# Designing a minibinder for an Omphalotaceae FHA domain protein

The surface this binder covers is a cluster of loops and a neighbouring stretch of beta strands on an FHA domain-containing protein from the fungal family Omphalotaceae. The loops carry a mix of polar, charged and greasy side chains, while the strands are richer in hydrophobic ones.

The target sequence is: MTITLTLTPTQHSLSFTPKSISLRIGEPIVLGRQGIFEDSFKEESPNNGYFSTGFGCLNSVSREHALVWVDHEGKVFIQDLNSSNGTYINGVRLASQQPTPLKMDDVLRLGISLRVDQVDVEMTPVIARVAFGPQSNVGQTSLPNGQAE

The starting design, a minibinder of 94 residues, is: MSEEEKLLLIKFILSRPGGIKNDKEDAYEAFKLLLEMEGITDEETVKKIFEKVYNEILNNPEKYYEKEENGYVYDIKVKSEKVDELIKKYLEEQ

Backbone model:
Amino acid sequence: MTITLTLTPTQHSLSFTPKSISLRIGEPIVLGRQGIFEDSFKEESPNNGYFSTGFGCLNSVSREHALVWVDHEGKVFIQDLNSSNGTYINGVRLASQQPTPLKMDDVLRLGISLRVDQVDVEMTPVIARVAFGPQSNVGQTSLPNGQAE
Amino acid sequence: MSEEEKLLLIKFILSRPGGIKNDKEDAYEAFKLLLEMEGITDEETVKKIFEKVYNEILNNPEKYYEKEENGYVYDIKVKSEKVDELIKKYLEEQ
């Protein structure tokens, strides 16, 4: 069974290309970033859990920040991987390493906003609206199914 | 970004609280860059000094930075001279 996890950036989030991540039973996905000076090992793409980091992208997201997976019942879970700045759902910080259900329209936040006064640099979290793609015949949530005007 | 801004960001990375595994690797890479600028590239030496510096900052964060909550934002001020003194101390012990 495969469920598509969609992550769409919200206002105030680190800028990223919306994600469409295929979750398969037994194949958990890491949400995180590559190293600040690393340029080849883990590339951001719409299909993986990596958010762009380049040197100028000093975000508050840990390299291995959170883990997402689907169980055999089709339920999606998220677990903070003892991140430096926390994982939040709808503004509520998750207990570290505790599996938590992830639901349609949740607002997921990885990290916090950080400002470094001496260099006038802000580091931004990843903030995303959660959606799930087609799971059978009802996975399409665009305009035809009455989700938007 | 100026070299001064880059150096402050590297020092900030070294002084981040929590010290969790995935951030430590970034801190090590930043520390390697700092020591390379000082002409020190021996990997064993860099690792040894890094572990001492990293553990000192991890265990004594208030010595090396100030953190203030400001609504949804944390304002960070790095005590750059303290970080420099710390690194110099362990360099001289080599």

Every structure and every change in binding described here comes from computation, with nothing measured in the lab. Each step applies one or two mutations to the baseline, the best design so far, and is compared with it. The first baseline is the starting design, which cannot be placed on the target with any confidence.

1. What does K11A do in the binder's first helix? It weakens predicted binding. The mutation trades a long, positively charged lysine for a small alanine, but neither version settles into a reliable position on the target, so there are no trustworthy contacts to explain the drop. The starting design remains the baseline.

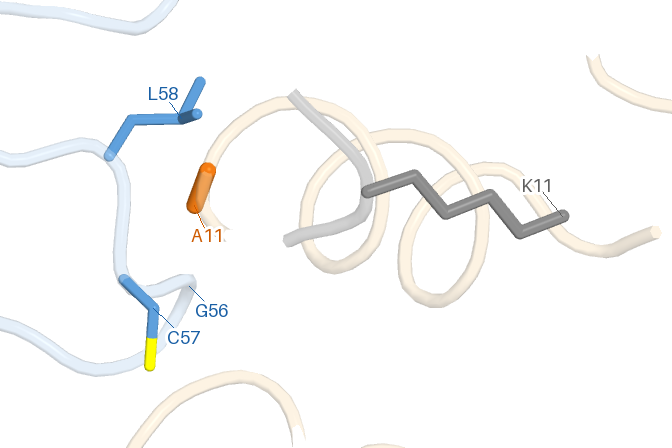
K11A with the old binder laid onto the new pose, showing the old side chain in gray, the new one in orange and target residues G56, C57 and L58 in blue. Here and below, any dashes link polar atoms that lie close in one sampled model; the text goes by what most predictions agree on, which may be fewer bonds.

2. How does D75L, in the binder's second strand, compare? Predicted affinity is lower. A hydrophobic leucine replaces a negatively charged aspartate, and the binder's placement is as uncertain afterwards as before. The structures offer no dependable reason for the result, and D75 stays.

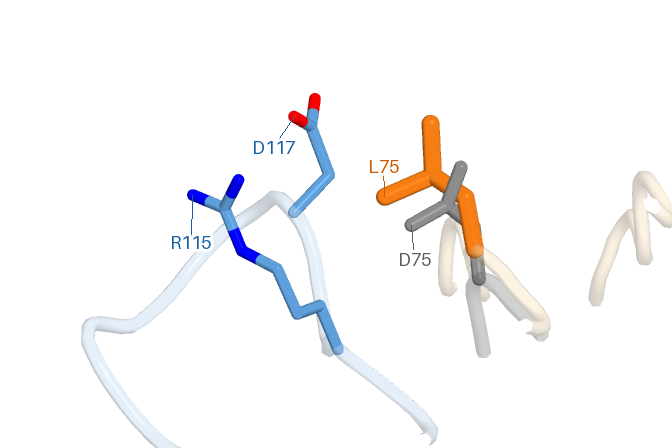
D75L shown with target residues R115 and D117.

3. What happens when P17M and I20N are made together in the loop after the binder's first helix? Predicted binding is stronger, and the binder now takes up a well-defined position. Its M17 forms a hydrogen bond through its backbone to target S84. Its N20 hydrogen bonds to the backbone of target E64 and L81, and also rests against target N82, pairing with it backbone to backbone. Both changes make chemical sense: replacing proline frees the main chain, and asparagine offers an amide that can bond to exposed loop backbone, as isoleucine's side chain cannot. Because they arrive together, this step cannot divide the credit. Both enter the baseline.

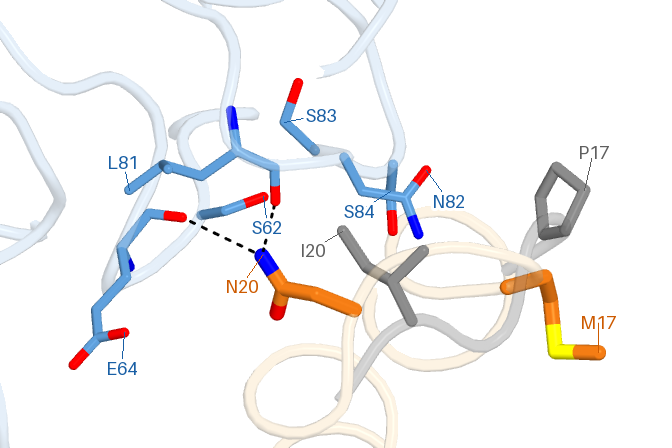
P17M and I20N shown with target residues S62, E64, L81, N82, S83 and S84.

4. Does D26E, a longer acid in the binder's second helix, make a difference? Predicted affinity is about the same. The binder's D26 forms salt bridges with target R33 and R63. E26 keeps the bridge to R33 and still lies against R63, but loses that second bridge and touches target F37. Elsewhere, binder Y74 gains backbone hydrogen bonds with target S113 and R115, while binder N22 stops packing against target R63. The gains and losses may simply cancel, and the baseline keeps D26.

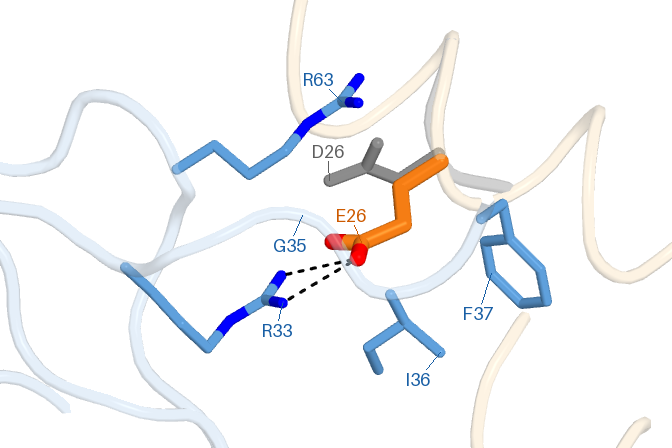
D26E shown with target residues R33, G35, I36, F37 and R63.

5. What is the effect of N20G in the binder's loop? Predicted binding is far weaker. The binder's N20 holds on to target E64, L81 and N82, and with glycine in its place the binder has no reliable position at all. Glycine has no side chain to bond to the target's backbone and also makes a loop more flexible, either of which could explain the loss. N20 stays.

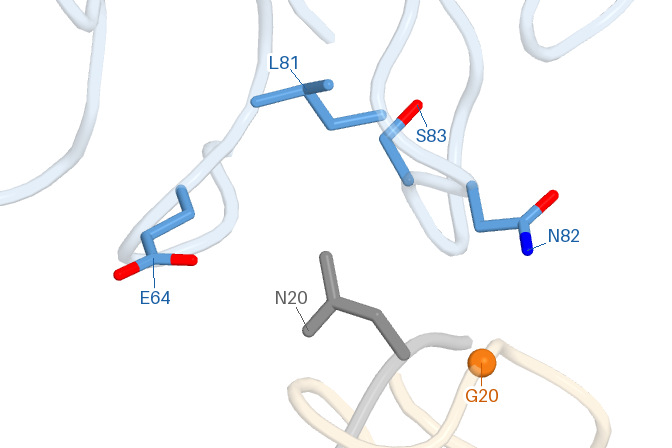
N20G shown with target residues E64, L81, N82 and S83.

6. How does the design respond to E68G in its first strand? There is essentially no change in predicted binding. Neither the glutamate nor the glycine makes lasting contact with the target, which probably explains why so large a chemical change matters so little. Binder Y72 picks up a contact with target H12, and binder Y74 a backbone hydrogen bond with target S113, without any clear benefit. The mutation is not carried forward.

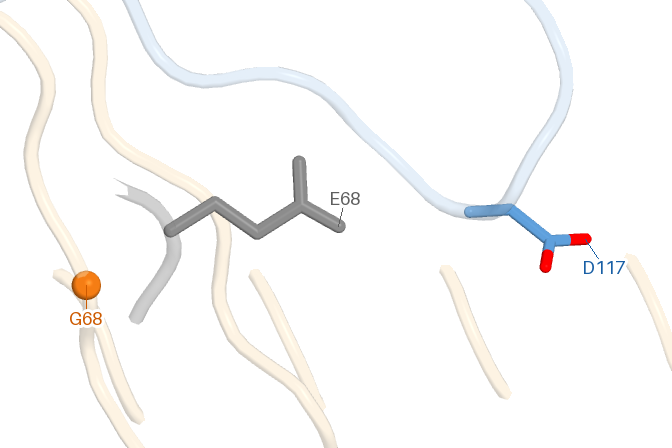
E68G shown with target residue D117.

7. What comes of L8I in the binder's first helix? Predicted affinity holds about level. The binder's L8 only grazes target L58, and I8 has no consistent partner, although binder F12 gains a contact with target M123. Exchanging two hydrophobic side chains of equal size at a lightly engaged position seems to change little. The baseline retains L8.

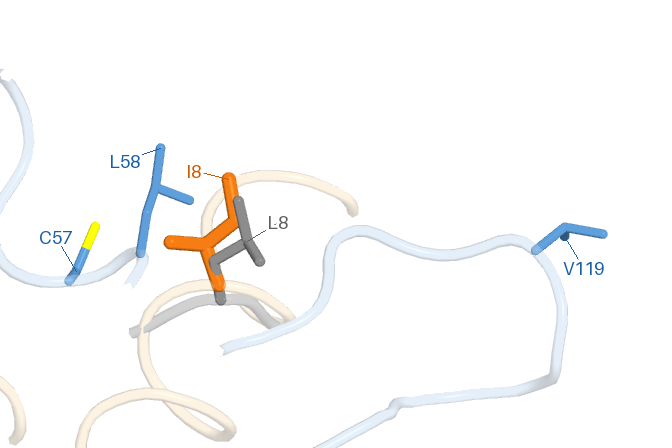
L8I shown with target residues C57, L58 and V119.

8. What about E4K, a charge reversal near the start of the binder's first helix? It raises predicted affinity. E4 has no regular contact with the target, whereas K4 lies against target V119. Other contacts shift too: binder L8 meets target V116, binder F12 meets target M123 and binder Y72 meets target S113, while binder S15 and D26 stop packing against target M123 and R63, respectively. Lysine's long hydrocarbon stem can sit against a valine, and its charge may suit a stretch of the target that includes the acidic D117 and D120. E4K joins the baseline.

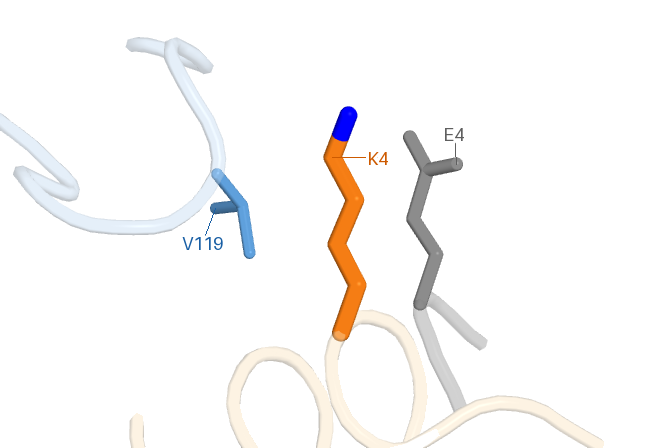
E4K shown with target residue V119.

9. How does the binder's loop take to an aromatic ring, with N20Y? Predicted affinity is much lower. The binder loses its defined position, and with it the hydrogen bonds from its N20 to the backbone of target E64, L81 and N82. Tyrosine can hydrogen bond too, but its hydroxyl sits at the far end of a bulky ring, probably unable to stand in for asparagine's compact amide. The baseline is unchanged.

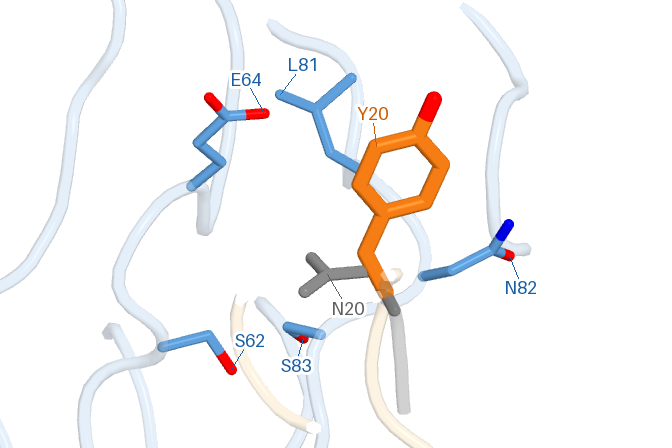
N20Y shown with target residues S62, E64, L81, N82 and S83.

10. What does R16Q do at the end of the binder's first helix? Predicted binding becomes stronger. The binder's R16 hydrogen bonds to the backbone of target N59, but it also puts a positive charge close to target R33. The neutral Q16 bonds through its own backbone to target S84. Binder D23 gains a hydrogen bond to that same serine, while binder S15 loses its backbone bond to it. Relief of charge repulsion is a likely reason for the improvement, perhaps helped by this rearrangement. The mutation is carried forward.

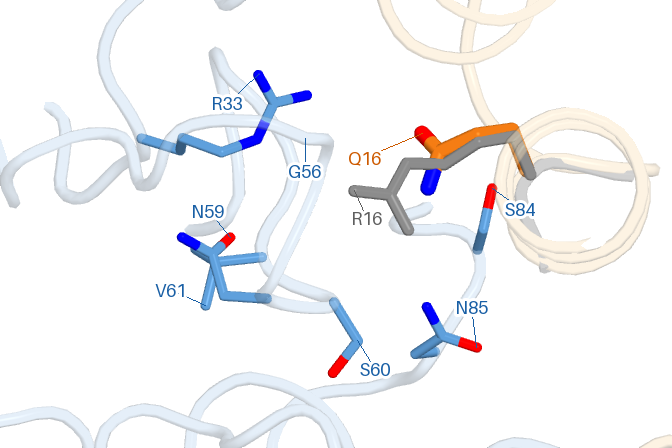
R16Q shown with target residues R33, N59, S84 and N85.

11. What follows from D23E, which adds one carbon to an acid in the binder's second helix? Predicted affinity falls sharply. The binder's D23 hydrogen bonds to target S62 and S84, including the backbone of S84, and with E23 the binder can no longer be placed reliably. Since the charge is the same, the likely cause is geometry: the longer side chain may carry its carboxylate past these closely spaced partners. The same swap is tolerated at binder position 26, where the partners are long, flexible arginines. D23 stays.

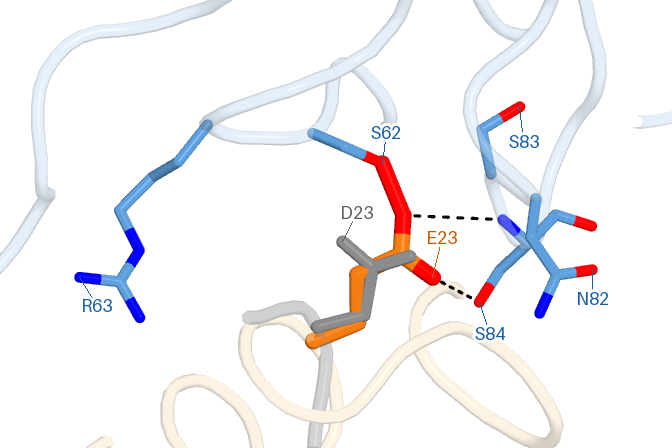
D23E shown with target residues S62, R63, N82, S83 and S84.

12. How do K11Y in the binder's first helix and M17S in its loop fare as a pair? Predicted binding is much weaker, and the binder shifts on the target. Its K11 lies against target V116 and hydrogen bonds to the backbone of R115, whereas Y11 sits against target I36. Its M17, which only brushes target S84 in this baseline, gives way to a serine that packs there and bonds to the backbone of S84 and N85. New contacts appear between binder I13 and target L114, binder N20 and the backbone of target N82, and binder D23 and target R33. Against that, binder L8 leaves target V116, binder Q16 loses its bond to target S84, and binder N20 loses its bond to target E64. The shifted arrangement seems a poorer fit despite its new contacts, though neither mutation can be blamed alone. Both are dropped.

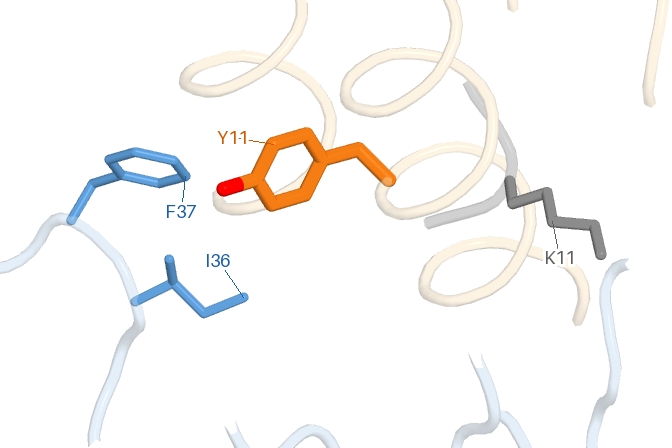
K11Y with the old binder laid onto the new pose, shown with target residues I36 and F37.

13. What happens with N20I, which returns this binder position to its starting residue? Predicted affinity is far lower. Isoleucine's side chain cannot make the hydrogen bonds that asparagine makes to the backbone of target E64 and L81, and the binder's position becomes uncertain again. M17 is still present, so this step isolates the asparagine from the pair in step 3 and shows that the baseline depends on it. What the methionine adds remains open. N20 is kept.

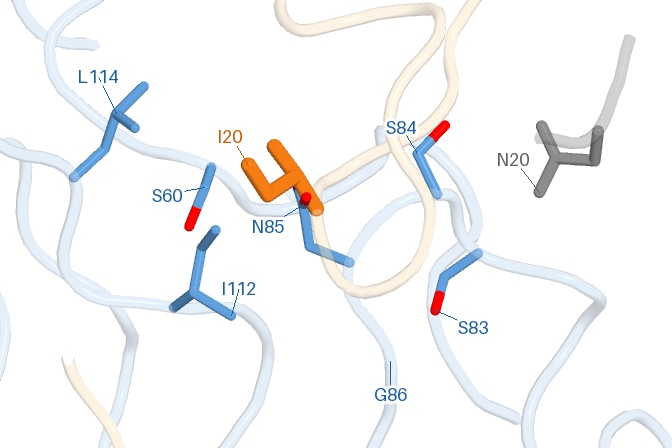
N20I laid onto the earlier design's pose, shown with target residues S60, S83, S84, N85, G86, I112 and L114.

14. What does K11A do in the present baseline? It strengthens predicted binding. The binder gives up the hydrogen bond from K11 to the backbone of target R115, but A11 still rests against target V116. Binder K4, L7 and L8 all gain contact with target V119, with L8 leaving V116. A small side chain may let the first helix settle more snugly on this hydrophobic patch. The same mutation lowers predicted affinity in step 1, which suggests that it helps only once the rest of the binder holds the helix in place. K11A enters the baseline.

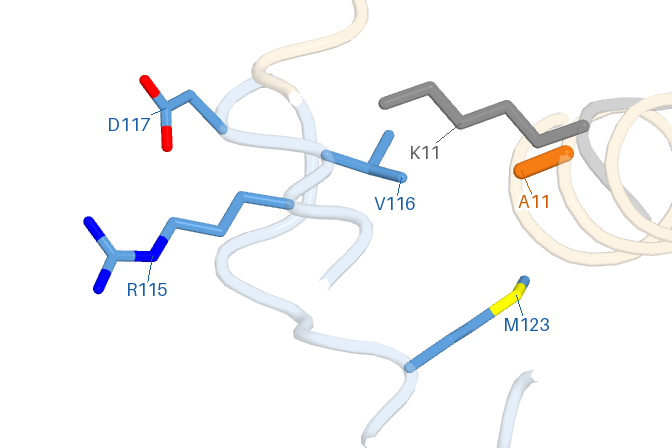
K11A shown with target residues R115, V116, D117 and M123.

15. How does F12S, next door in the binder's first helix, compare? Predicted binding is about as strong as before. The binder's F12 lies against target I36 and F37, while S12 only skims target L58 and M123. Binder D23 also stops packing against target S62. The contacts do not explain why these losses cost so little, but the result suggests that the aromatic ring is dispensable. With no gain, the baseline keeps F12.

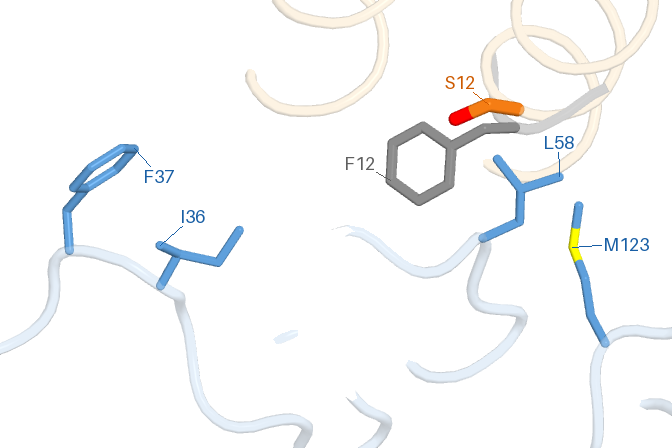
F12S shown with target residues I36, F37, L58 and M123.

The best design overall is the one from step 14. It carries E4K, K11A, R16Q, P17M and I20N, its interface is confidently modelled, and its predicted binding is far stronger than that of the starting design.

Its sequence is: MSEKEKLLLIAFILSQMGGNKNDKEDAYEAFKLLLEMEGITDEETVKKIFEKVYNEILNNPEKYYEKEENGYVYDIKVKSEKVDELIKKYLEEQ

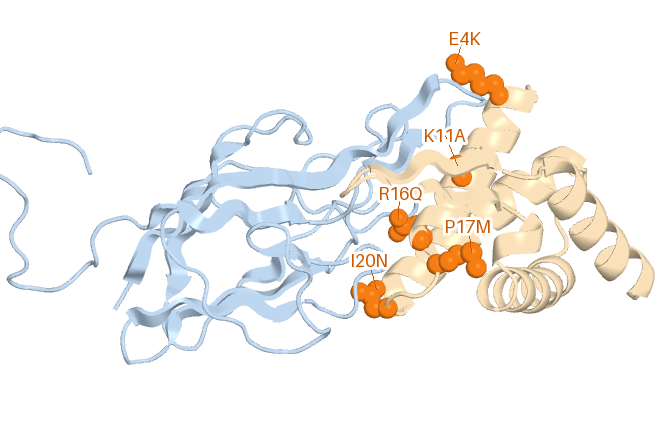
The whole final complex, with the target in pale blue, the binder in pale orange and the side chains that differ from the start as orange spheres.

So what does this target want from a binder? Above all, the predictions favor short polar side chains that fit its loops precisely. Binder N20 bonds to the backbone of target E64, L81 and N82, and binder D23 to target S62 and S84, while the binder's backbone at positions 16, 17 and 19 also reaches S84. Glycine, tyrosine or isoleucine at position 20, or glutamate at 23, leaves the binder without a defined position, so these are the clearest things to avoid.

Near target R33 and R63, the predictions favor neutral or acidic partners. Binder Q16 does better than arginine and hydrogen bonds to target R33 in the final model. Binder E25 and D26 supply salt bridges, and either acid serves at position 26.

Along the hydrophobic patch at target V116, V119 and V121, they favor a close-fitting first helix, with lysine over glutamate at binder position 4 and, once the loop is anchored, alanine over lysine at 11. Binder L7 and L8 fill out that contact. Position 12 tolerates serine, but tyrosine at 11 combined with serine at 17 is best avoided.

Finally, binder Y72, Y74 and I76 pair backbone to backbone with the target strand at S113 and R115, and pack against neighbouring residues such as target I127, I112 and L114. No step mutates these three, so the case for an extended strand with aromatic and hydrophobic side chains here rests on the predicted structure alone.